Design review of a minibinder against a bacterial C4-type zinc ribbon domain-containing protein

The starting design was an 89-residue minibinder that laid two helices against a bacterial C4-type zinc ribbon domain-containing protein. Nothing here was measured: all structures and effects on binding are predictions.

Target sequence: MNTTLETLINLQHVDRVILEIQQKIDQCPLIIQQLDKRLQESEDRIQEIEHSLENQEKARRSKEMDVESNLEKIKKYQGQLLQVKTNKEYTALLNEIKTLKNKNSLTEDDIIELMEGIERTKNALSDAQEDLAQQRARTEQEKQAQEAERQRLEQELHTEHAQRETLAAQVDPSVYNEYAKLFKLRNGLAVVSVEKDGVCRGCFVALTPQMFAEVRGGDFIHRCPTCFRFLYWSQDEDQSGDSDDDHS

Starting binder sequence: SNLEEENARILEDGKELIGLQLDFFLRQLQARGEPITPEGLQQVFNNIVASFANMLKDKGVPKERAKELIEKFIPIVIIFIIEFVKKNG

Here is the predicted structure of the unmutated complex.
Amino acid sequence: MNTTLETLINLQHVDRVILEIQQKIDQCPLIIQQLDKRLQESEDRIQEIEHSLENQEKARRSKEMDVESNLEKIKKYQGQLLQVKTNKEYTALLNEIKTLKNKNSLTEDDIIELMEGIERTKNALSDAQEDLAQQRARTEQEKQAQEAERQRLEQELHTEHAQRETLAAQVDPSVYNEYAKLFKLRNGLAVVSVEKDGVCRGCFVALTPQMFAEVRGGDFIHRCPTCFRFLYWSQDEDQSGDSDDDHS
Amino acid sequence: SNLEEENARILEDGKELIGLQLDFFLRQLQARGEPITPEGLQQVFNNIVASFANMLKDKGVPKERAKELIEKFIPIVIIFIIEFVKKNG
């Protein structure tokens, strides 16, 4: 096999590993962003429950003030009962007191319903706060794991770049430039085998019998006439001399 | 739109492909001591267009859209070949 072609095969392997490592590194901040978003959503829900509880407490206090106000009116009218001189005045005050007592009875029923709702909301808030605390602990653990993985991957990336520099230095600069452009244009696959069926493993288009014979000869670097990838003859399939049996 | 941006990026990749194939063509001619000929230019044109069509297939571009992109690409290839001949002829 041509020495330059062998180096390009090795360089492509390293370049593909670099791409894979980089993709994993790029995923770390996206995962952390999703974890933070979910945590924020849970915090926002707790704030909504807190605001609901605040409104329920305000409504209960308002109704308690109404009851207190009516009780003061009842006391005032009860004091006035001692001062009235006619049966009509006495009966009118008793009816006013009855109306206020009935109004308070209804308002006190409303207060009981609010107190039950407030208790349910307090329990829901307590449960949500416990769940949030557990979620925060799990999120922190997952973030630490992502940071450790990112650091491990960056260390691996540094090692692969060093190996890449060594391999790239062994390639003629014009050939290297063609490889690098093609690697980008062909989604990380610039160097491919031709198997005994005469098919380019990059684009899966059959080579002419003449081109296939030239690639099998191995004396020169050949390019696929369709996809322009660098071609090498795969010797892994055959060490016994079967290459003379491969026509067309 | 998203599609128009994608098409523009694909055409830019096509321009890279033209440059790559014309540079290789010139180096082959120089290595063999051969002149630029109309027959050679027609062959490199055909190869560039075929290579772009194959790139569209790799990207999963539907046939109708691929046909439109190839039609847009052909005038670009012609311009690059004219400039290539002016520089190297």
């Amino acid at each position: 096999m041509n020495t330059t072609l062998e180096t390009l095969i090795n360089l492509q392997h390293v370049d593909r590993v670099i791409l894979e490592i980089q993709q994993k590194i790029d995923q770390c901040p996206l995962i952390i962003q999703q974890l933070d978003k979910r945590l924020q959503e849970s915090e926002d829900r707790i704030q909504e429950i807190e605001h609901s509880l605040e409104n329920q407490e305000k409504a209960r206090r308002s109704k308690e003030m109404d009851v207190e106000s009516n009780l003061e009116k009842i006391k005032k009218y009860q004091g006035q009962l001692l001062q009235v001189k006619t049966n009509k005045e006495y009966t009118a005050l008793l009816n006013e007191i009855k109306t206020l007592k009935n109004k308070n009875s209804l308002t006190e029923d409303d207060i009981i319903e609010l107190m039950e709702g407030i208790e349910r909301t307090k329990n829901a808030l307590s449960d949500a706060q416990e769940d949030l605390a557990q979620q925060r602990a799990r999120t922190e653990q997952e973030k630490q794991a992502q940071e450790a993985e990112r650091q491990r991957l960056e260390q691996e990336l540094h090692t692969e770049h060093a190996q890449r520099e060594t391999l790239a230095a062994q390639v003629d600069p014009s050939v290297y430039n063609e490889y690098a452009k093609l690697f980008k244009l062909r989604n990380g696959l610039a160097v491919v085998s031709v198997e005994k069926d005469g098919v380019c493993r990059g684009c899966f288009v059959a080579l002419t019998p003449q081109m296939f014979a030239e690639v099998r000869g191995g004396d020169f670097i050949h390019r696929c006439p369709t996809c322009f990838r660098f071609l090498y003859w795969s010797q892994d399939e055959d060490q016994s001399g079967d290459s003379d049996d491969d026509h067309s | 739109s998203n599609l128009e941006e994608e098409n523009a990026r694909i055409l830019e990749d096509g321009k890279e492909l033209i440059g790559l194939q014309l540079d290789f063509f010139l180096r082959q001619l120089q290595a063999r001591g051969e002149p630029i000929t109309p027959e050679g230019l027609q062959q490199v044109f055909n190869n560039i267009v075929a290579s772009f069509a194959n790139m569209l297939k790799d990207k999963g571009v539907p046939k109708e859209r691929a046909k439109e992109l190839i039609e847009k690409f052909i005038p670009i290839v012609i311009i690059f070949i004219i400039e290539f001949v002016k520089k190297n002829g």

The site combined a helical stretch of the target, running from Glu178 to Arg186, with loops bearing Arg223, Thr226, Phe228 and Arg229. On the binder's first helix, Asp13, Glu16 and Leu17 gathered around target Leu185. Binder Leu20 lay between the target's helix and its Phe228, a ring also met by binder Gln21 and Phe24, while binder Arg27 paired with target Glu178. The second helix made mostly polar contacts, presenting Ser51, Asn54 and Asp58 to target Arg186 and the neighboring loop. The starting design served as the first running best.

Mutant 1. Gln21Ser changed a first-helix residue that rested against target Phe228. It likely made the binder much looser than the running best and was not kept. The mutant could not be placed on the target with confidence. Serine is probably too short to cover the ring as glutamine did.

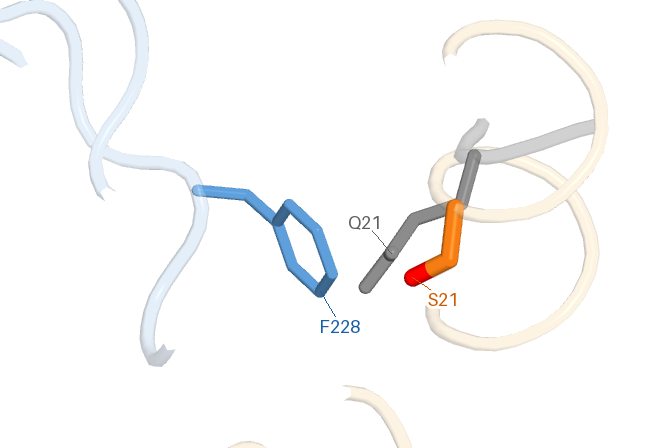
Gln21Ser beside target Phe228, with the old side chain in gray, the new one in orange and target residues in blue. Each close-up shows one of several predicted models, with close polar atoms joined by dashes; some don't hold up in repeat predictions, and the text doesn't count them.

Mutant 2. Leu17Lys replaced a first-helix contact with target Leu185, and Ala50Val enlarged a second-helix residue that grazed target Thr226. As a result, predicted affinity fell sharply, and both were dropped. No reliable binding arrangement emerged. Lysine may have spoiled a hydrophobic contact, or branched valine may have suited the helix poorly; the two effects could not be separated.

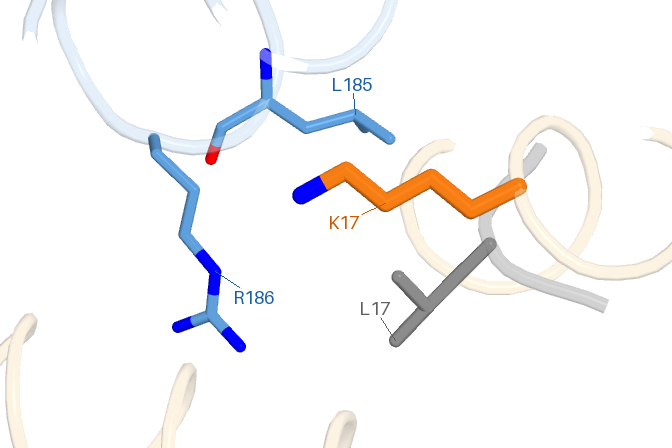
Leu17Lys, laid onto the earlier design's pose, near target Leu185 and Arg186.

Mutant 3. Arg27Glu reversed the charge of the residue that formed a salt bridge with target Glu178. The mutant was predicted to bind about as tightly as the running best, which stayed in place. Glu27 sat near the like charge of Glu178, and binder Leu20 lost contact with target Leu182. The salt bridge therefore seemed dispensable, perhaps because water screened the charges.

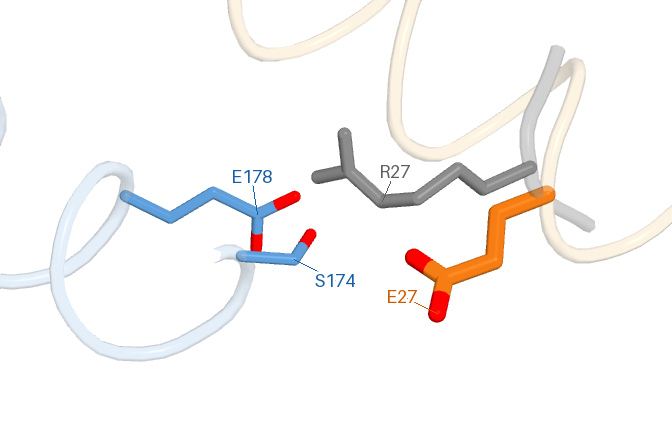
Arg27Glu with target Ser174 and Glu178.

Mutant 4. Ser51Tyr and Asn54Ser altered the second helix. Ser51 had hydrogen-bonded to target Arg186 and the backbone of Thr226, while Asn54 had bonded to Arg186 and leaned on Thr226. Predicted affinity was greatly reduced, and the pair was discarded. The binder's position became uncertain. Tyrosine may have been too bulky for serine's close polar contacts, though this mutant could not single out either mutation.

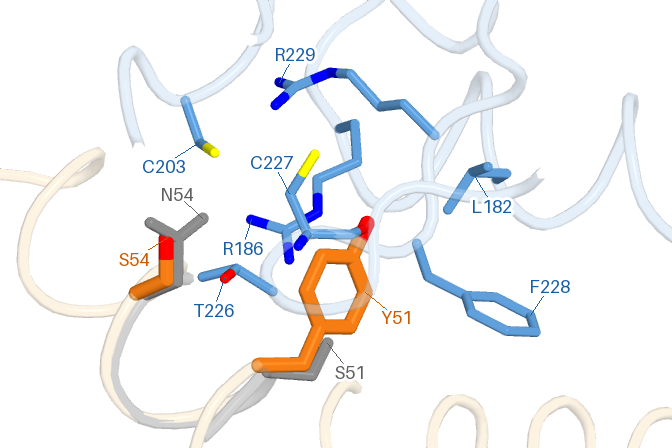
Ser51Tyr and Asn54Ser, laid onto the earlier design's pose, near target Arg186, Thr226 and Arg229.

Mutant 5. Phe24Arg replaced the first-helix ring that lay against target Arg223 and Phe228. It likely made a far looser binder than the running best, so phenylalanine stayed. No dependable complex was obtained. An aromatic ring can pack against both of those side chains, whereas arginine would bring a positive charge up to Arg223.

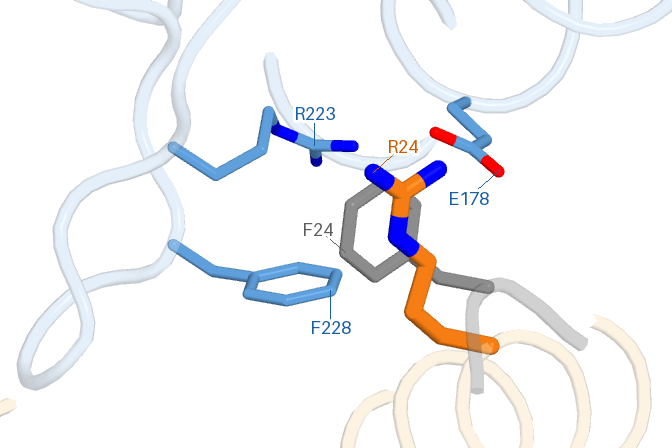
Phe24Arg with target Glu178, Arg223 and Phe228.

Mutant 6. Glu16Tyr changed another of the residues around target Leu185. With this mutation, computed affinity decreased steeply, and it was set aside. The model gave no trustworthy placement. Although tyrosine can pack against leucine, its ring may have fitted poorly here, or the negative charge near target Lys181 may have been missed.

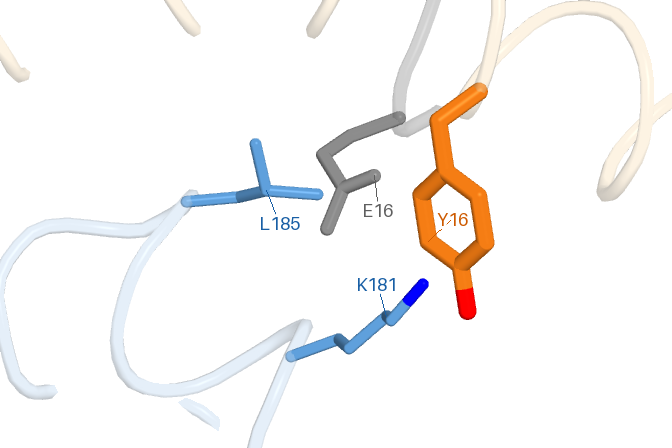
Glu16Tyr with target Lys181 and Leu185.

Mutant 7. Ala50Asn and Asn54Phe changed the alanine that brushed target Thr226 and the asparagine that touched Thr226 and bonded to Arg186. This mutant was expected to bind more loosely than the running best and was not retained. Its position on the target was unresolved. Phenylalanine could not supply the side-chain hydrogen bond, but asparagine at 50, a weaker helix former than alanine, may also have contributed.

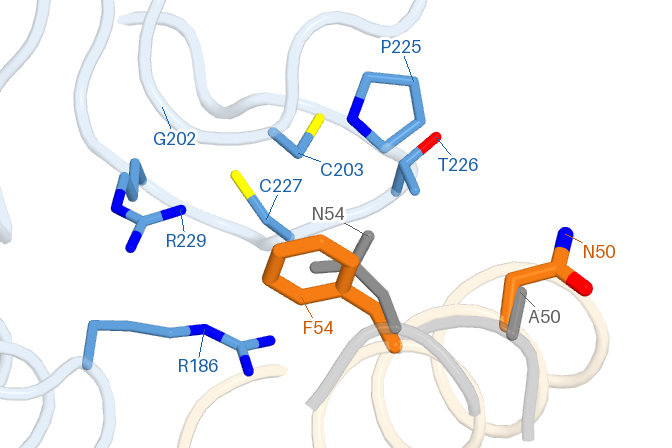
Asn54Phe and Ala50Asn near target Arg186, Pro225 and Thr226.

Mutant 8. Asn47Gln lengthened a second-helix residue that only skimmed target Pro225. Predicted affinity improved, and the mutant became the running best. Gln47 also only skimmed Pro225, so the contacts did not explain the gain. Glutamine's greater preference for helices may have steadied this part of the binder.

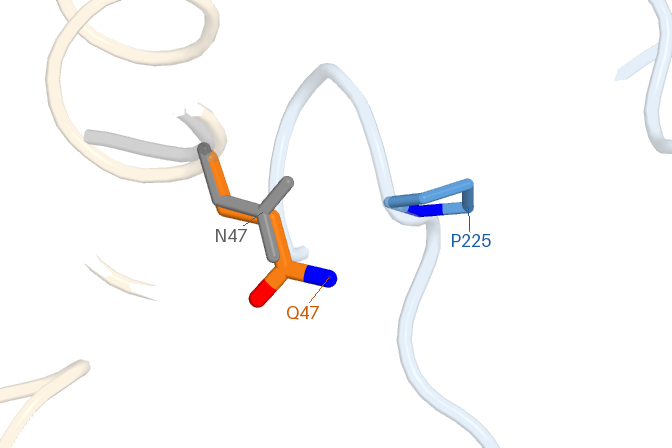
Asn47Gln beside target Pro225.

Mutant 9. Ser51Tyr and Asp58Val, made on the Gln47 design, replaced a serine hydrogen-bonded to target Arg186 and an aspartate that formed salt bridges with target Arg186 and Arg229. Together they likely loosened binding severely, and neither was kept. No convincing pose was found. Both mutants containing Tyr51 had fared badly, which was consistent with crowding, but removing the acid from two arginines could also have accounted for this result.

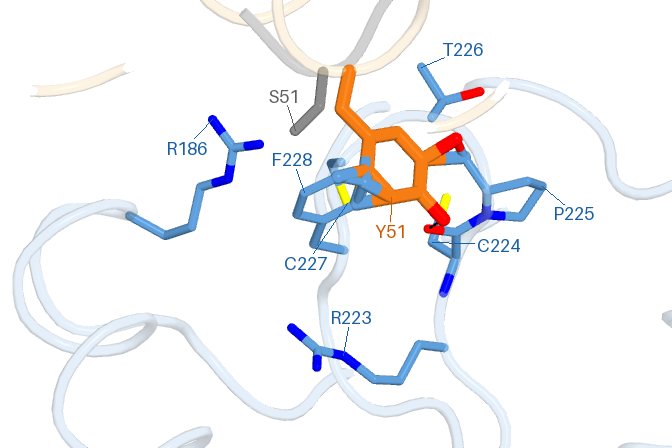
Ser51Tyr near target Arg186, Thr226 and Phe228.

Mutant 10. Gln21Glu exchanged the amide resting on target Phe228 for an acid of nearly the same shape. As a result, predicted affinity dropped heavily, and glutamine was retained. The binder had no well-defined placement. Taken with Gln21Ser, this suggested that the position needed both reach and neutrality, since a carboxylate is costly to strip of water against an aromatic ring.

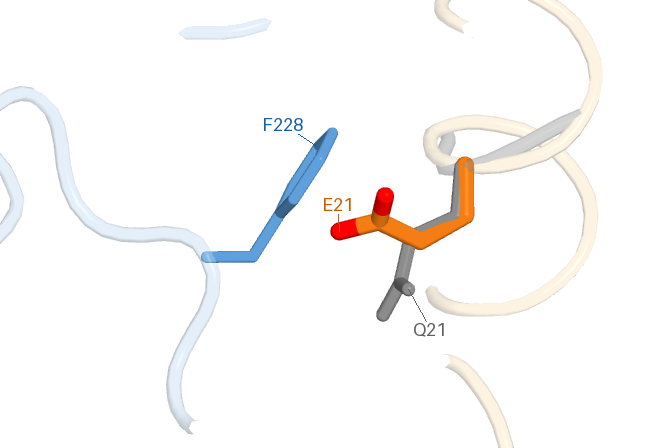
Gln21Glu, laid onto the earlier design's pose, beside target Phe228.

Mutant 11. Leu20Lys replaced the leucine nestled among target Glu178, Lys181, Leu182 and Phe228, and Ala50Leu enlarged the alanine at the edge of target Thr226. The mutant was modelled as binding far more loosely and was abandoned. Its pose was unreliable. Burying a charge among Leu182 and Phe228, close to Lys181, was a plausible cause, although Leu50 could not be cleared.

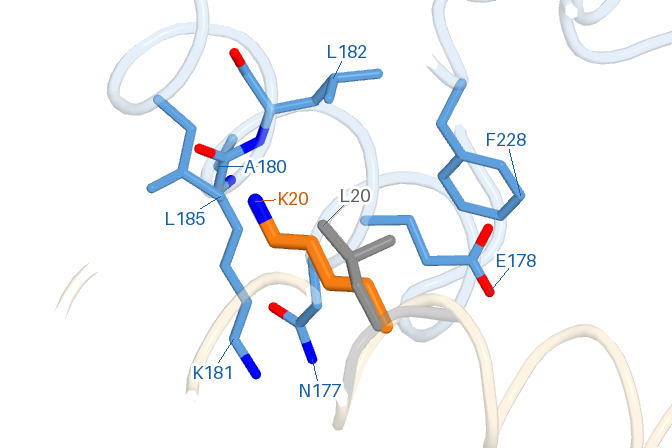
Leu20Lys, laid onto the earlier design's pose, among target Glu178, Lys181, Leu182 and Phe228.

Mutant 12. Asp13His changed a first-helix residue that lay against target Leu185. Expected affinity was much reduced, and the running best stood. The mutant found no settled position. The old contact did not explain so large an effect, though histidine's bulk or the loss of negative charge beside a basic stretch of the target may have mattered.

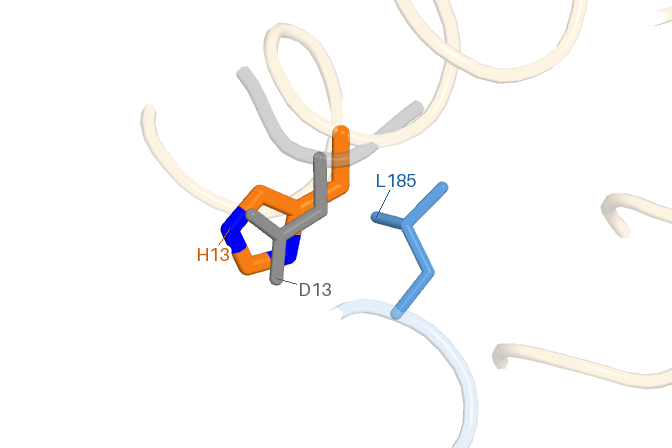
Asp13His beside target Leu185.

Mutant 13. Arg27Phe replaced the arginine that paired with target Glu178 and also sat near the like charge of target Arg223. It likely made the binder looser than the running best and was not adopted. Phe27 held no consistent contact with the target. Since glutamate had been tolerated, the lost salt bridge was an insufficient explanation; a hydrophobic ring left without a partner in polar surroundings seemed more likely.

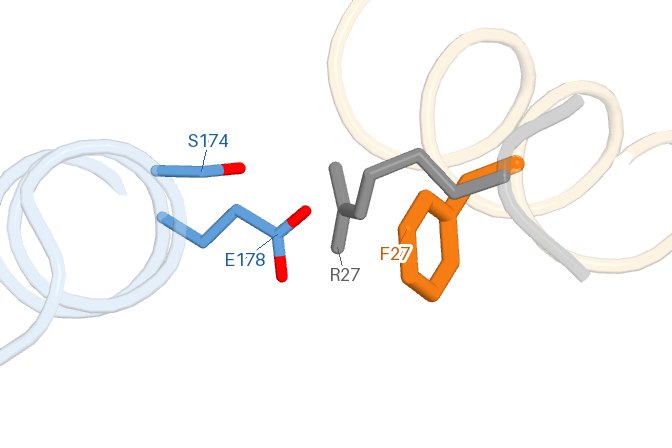
Arg27Phe with target Ser174 and Glu178.

Mutant 14. Asp58Glu lengthened the acid that bridged target Arg186 and Arg229. With this mutation, computed affinity increased, and the mutant became the running best, carrying Gln47 and Glu58. Glu58 kept both salt bridges and also packed against Arg186. The extra methylene probably allowed that contact, and glutamate generally suits a helix better than aspartate.

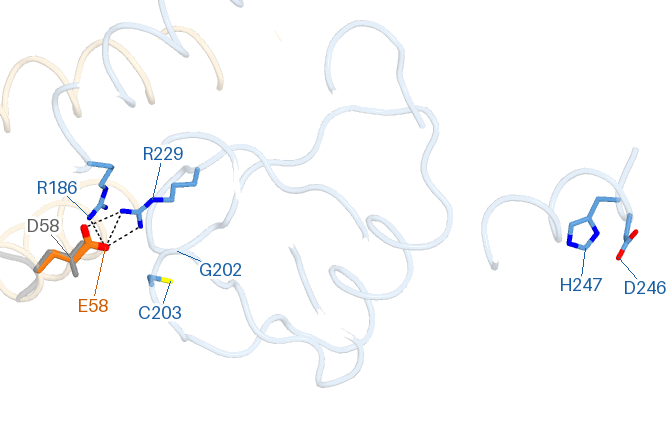
Asp58Glu with target Arg186 and Arg229.

Mutant 15. Asn54Ser shortened the residue that bonded to target Arg186 and leaned on Thr226, while Met55Leu changed one that lightly touched target Leu185 and Arg186. The mutant was predicted to bind more tightly, and both mutations joined the running best. Ser54 kept the Arg186 bond but no longer packed on Thr226, and Leu55 remained a marginal contact. Binder Ser51 now bonded to the Thr226 backbone through its own backbone instead of its side chain. The helix may have settled more snugly, but neither mutation could be credited alone. Serine's acceptability here pointed to Tyr51 as the likelier problem in mutant 4.

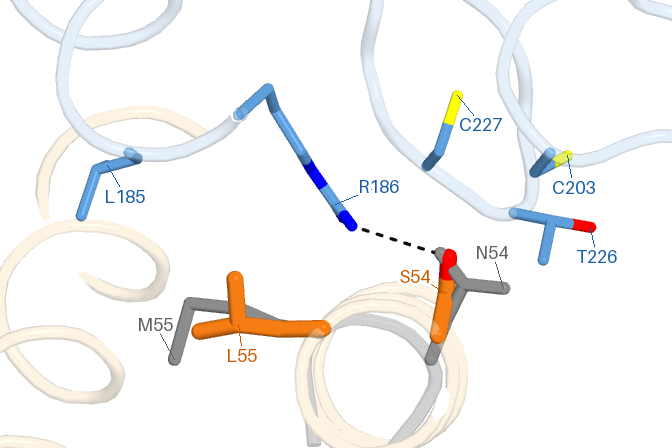
Asn54Ser and Met55Leu near target Leu185, Arg186 and Thr226.

Mutant 16. Leu55Lys changed the newly introduced leucine at the fringe of target Leu185 and Arg186. Predicted affinity was sharply reduced, so leucine stayed. No credible arrangement of the complex emerged. Even with little direct contact, a positive charge here may have repelled Arg186 or disturbed the binder's own packing.

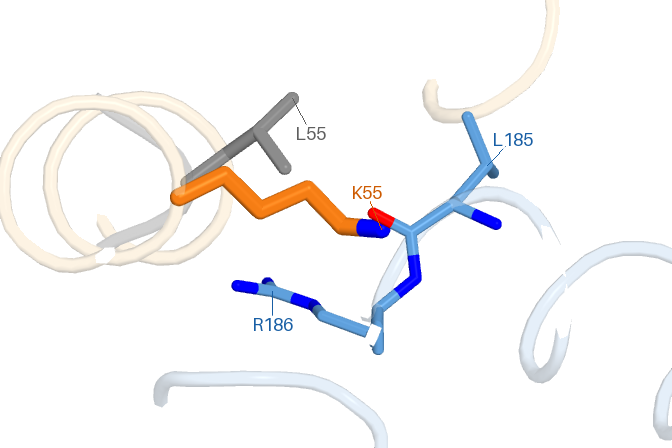
Leu55Lys, laid onto the earlier design's pose, near target Leu185 and Arg186.

Mutant 17. Ser54Lys replaced the serine hydrogen-bonded to target Arg186. It likely made the binder far looser than the running best and was discarded. Lys54 bonded to the backbone of target Cys203 and packed against Cys203 and Thr226, but the Arg186 bond was gone. The new contacts apparently did not offset trading a hydrogen-bond acceptor for a positive charge near that arginine.

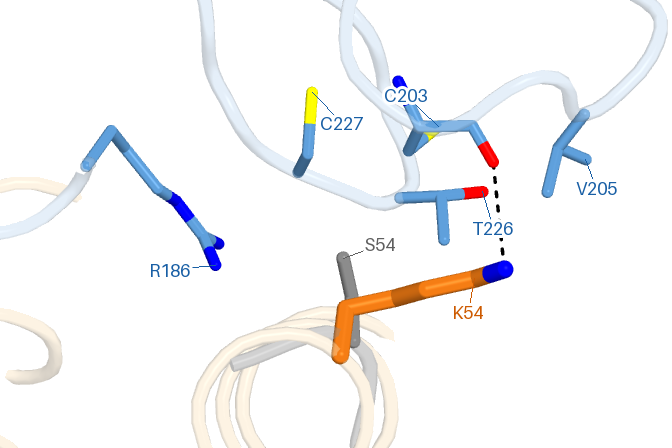
Ser54Lys with target Arg186, Cys203 and Thr226.

Mutant 18. Arg27Asn replaced the arginine paired with target Glu178, and Leu55Val shortened the leucine bordering target Leu185 and Arg186. As a result, predicted affinity decreased, and neither was carried forward. Asn27 only grazed target Ser174 and Glu178, and Val55 only grazed Arg186. Binder Ser51 regained its side-chain bond to the Thr226 backbone, but binder Glu16 and Leu17 lost their packing on Leu185. The first helix may have shifted, with either mutation responsible.

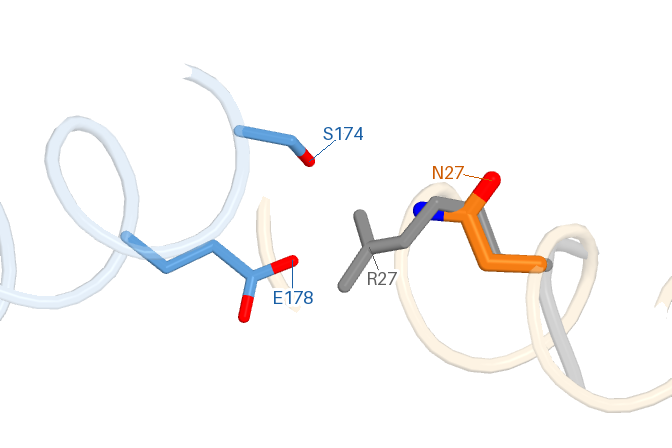
Arg27Asn with target Ser174 and Glu178.

The best design overall was mutant 15, which carried Asn47Gln, Asn54Ser, Met55Leu and Asp58Glu. It was predicted to bind far better than the starting design, with a confidently modelled interface. All four mutations were modest substitutions on the second helix.

Final binder sequence: SNLEEENARILEDGKELIGLQLDFFLRQLQARGEPITPEGLQQVFNQIVASFASLLKEKGVPKERAKELIEKFIPIVIIFIIEFVKKNG

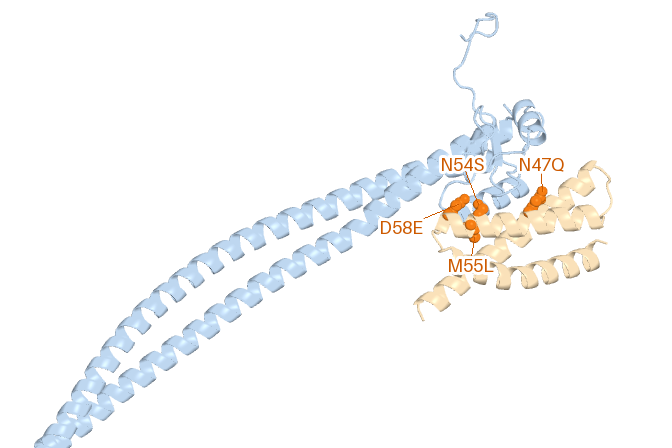
The final complex, with the target in pale blue, the binder in pale orange and side chains that differ from the start as orange spheres.

For this target, the predictions favored preserving the first helix's packing: Asp13, Glu16 and Leu17 around target Leu185, a hydrophobic Leu20 against target Leu182 and Phe228, a long, neutral Gln21 on Phe228, and an aromatic Phe24 against target Arg223 and Phe228. Rings at binder positions 13 and 16, serine or glutamate at 21, and arginine at 24 were all disfavored. So were mutants with lysine at 17 or 20, though these also changed Ala50, whose own role remained unclear. Position 27 accepted a long side chain of either charge, but not phenylalanine.

On the second helix, the predictions favored surrounding target Arg186 with hydrogen-bond acceptors and negative charge: small serines at binder positions 51 and 54, and a glutamate at 58 that also reached target Arg229. Glutamine was preferred at 47, and leucine at 55 was favored in combination with Ser54. The substitutions to avoid near Arg186 were lysine at 54 or 55 and, on less direct evidence, bulky aromatics at 51 or 54 and loss of the acid at 58.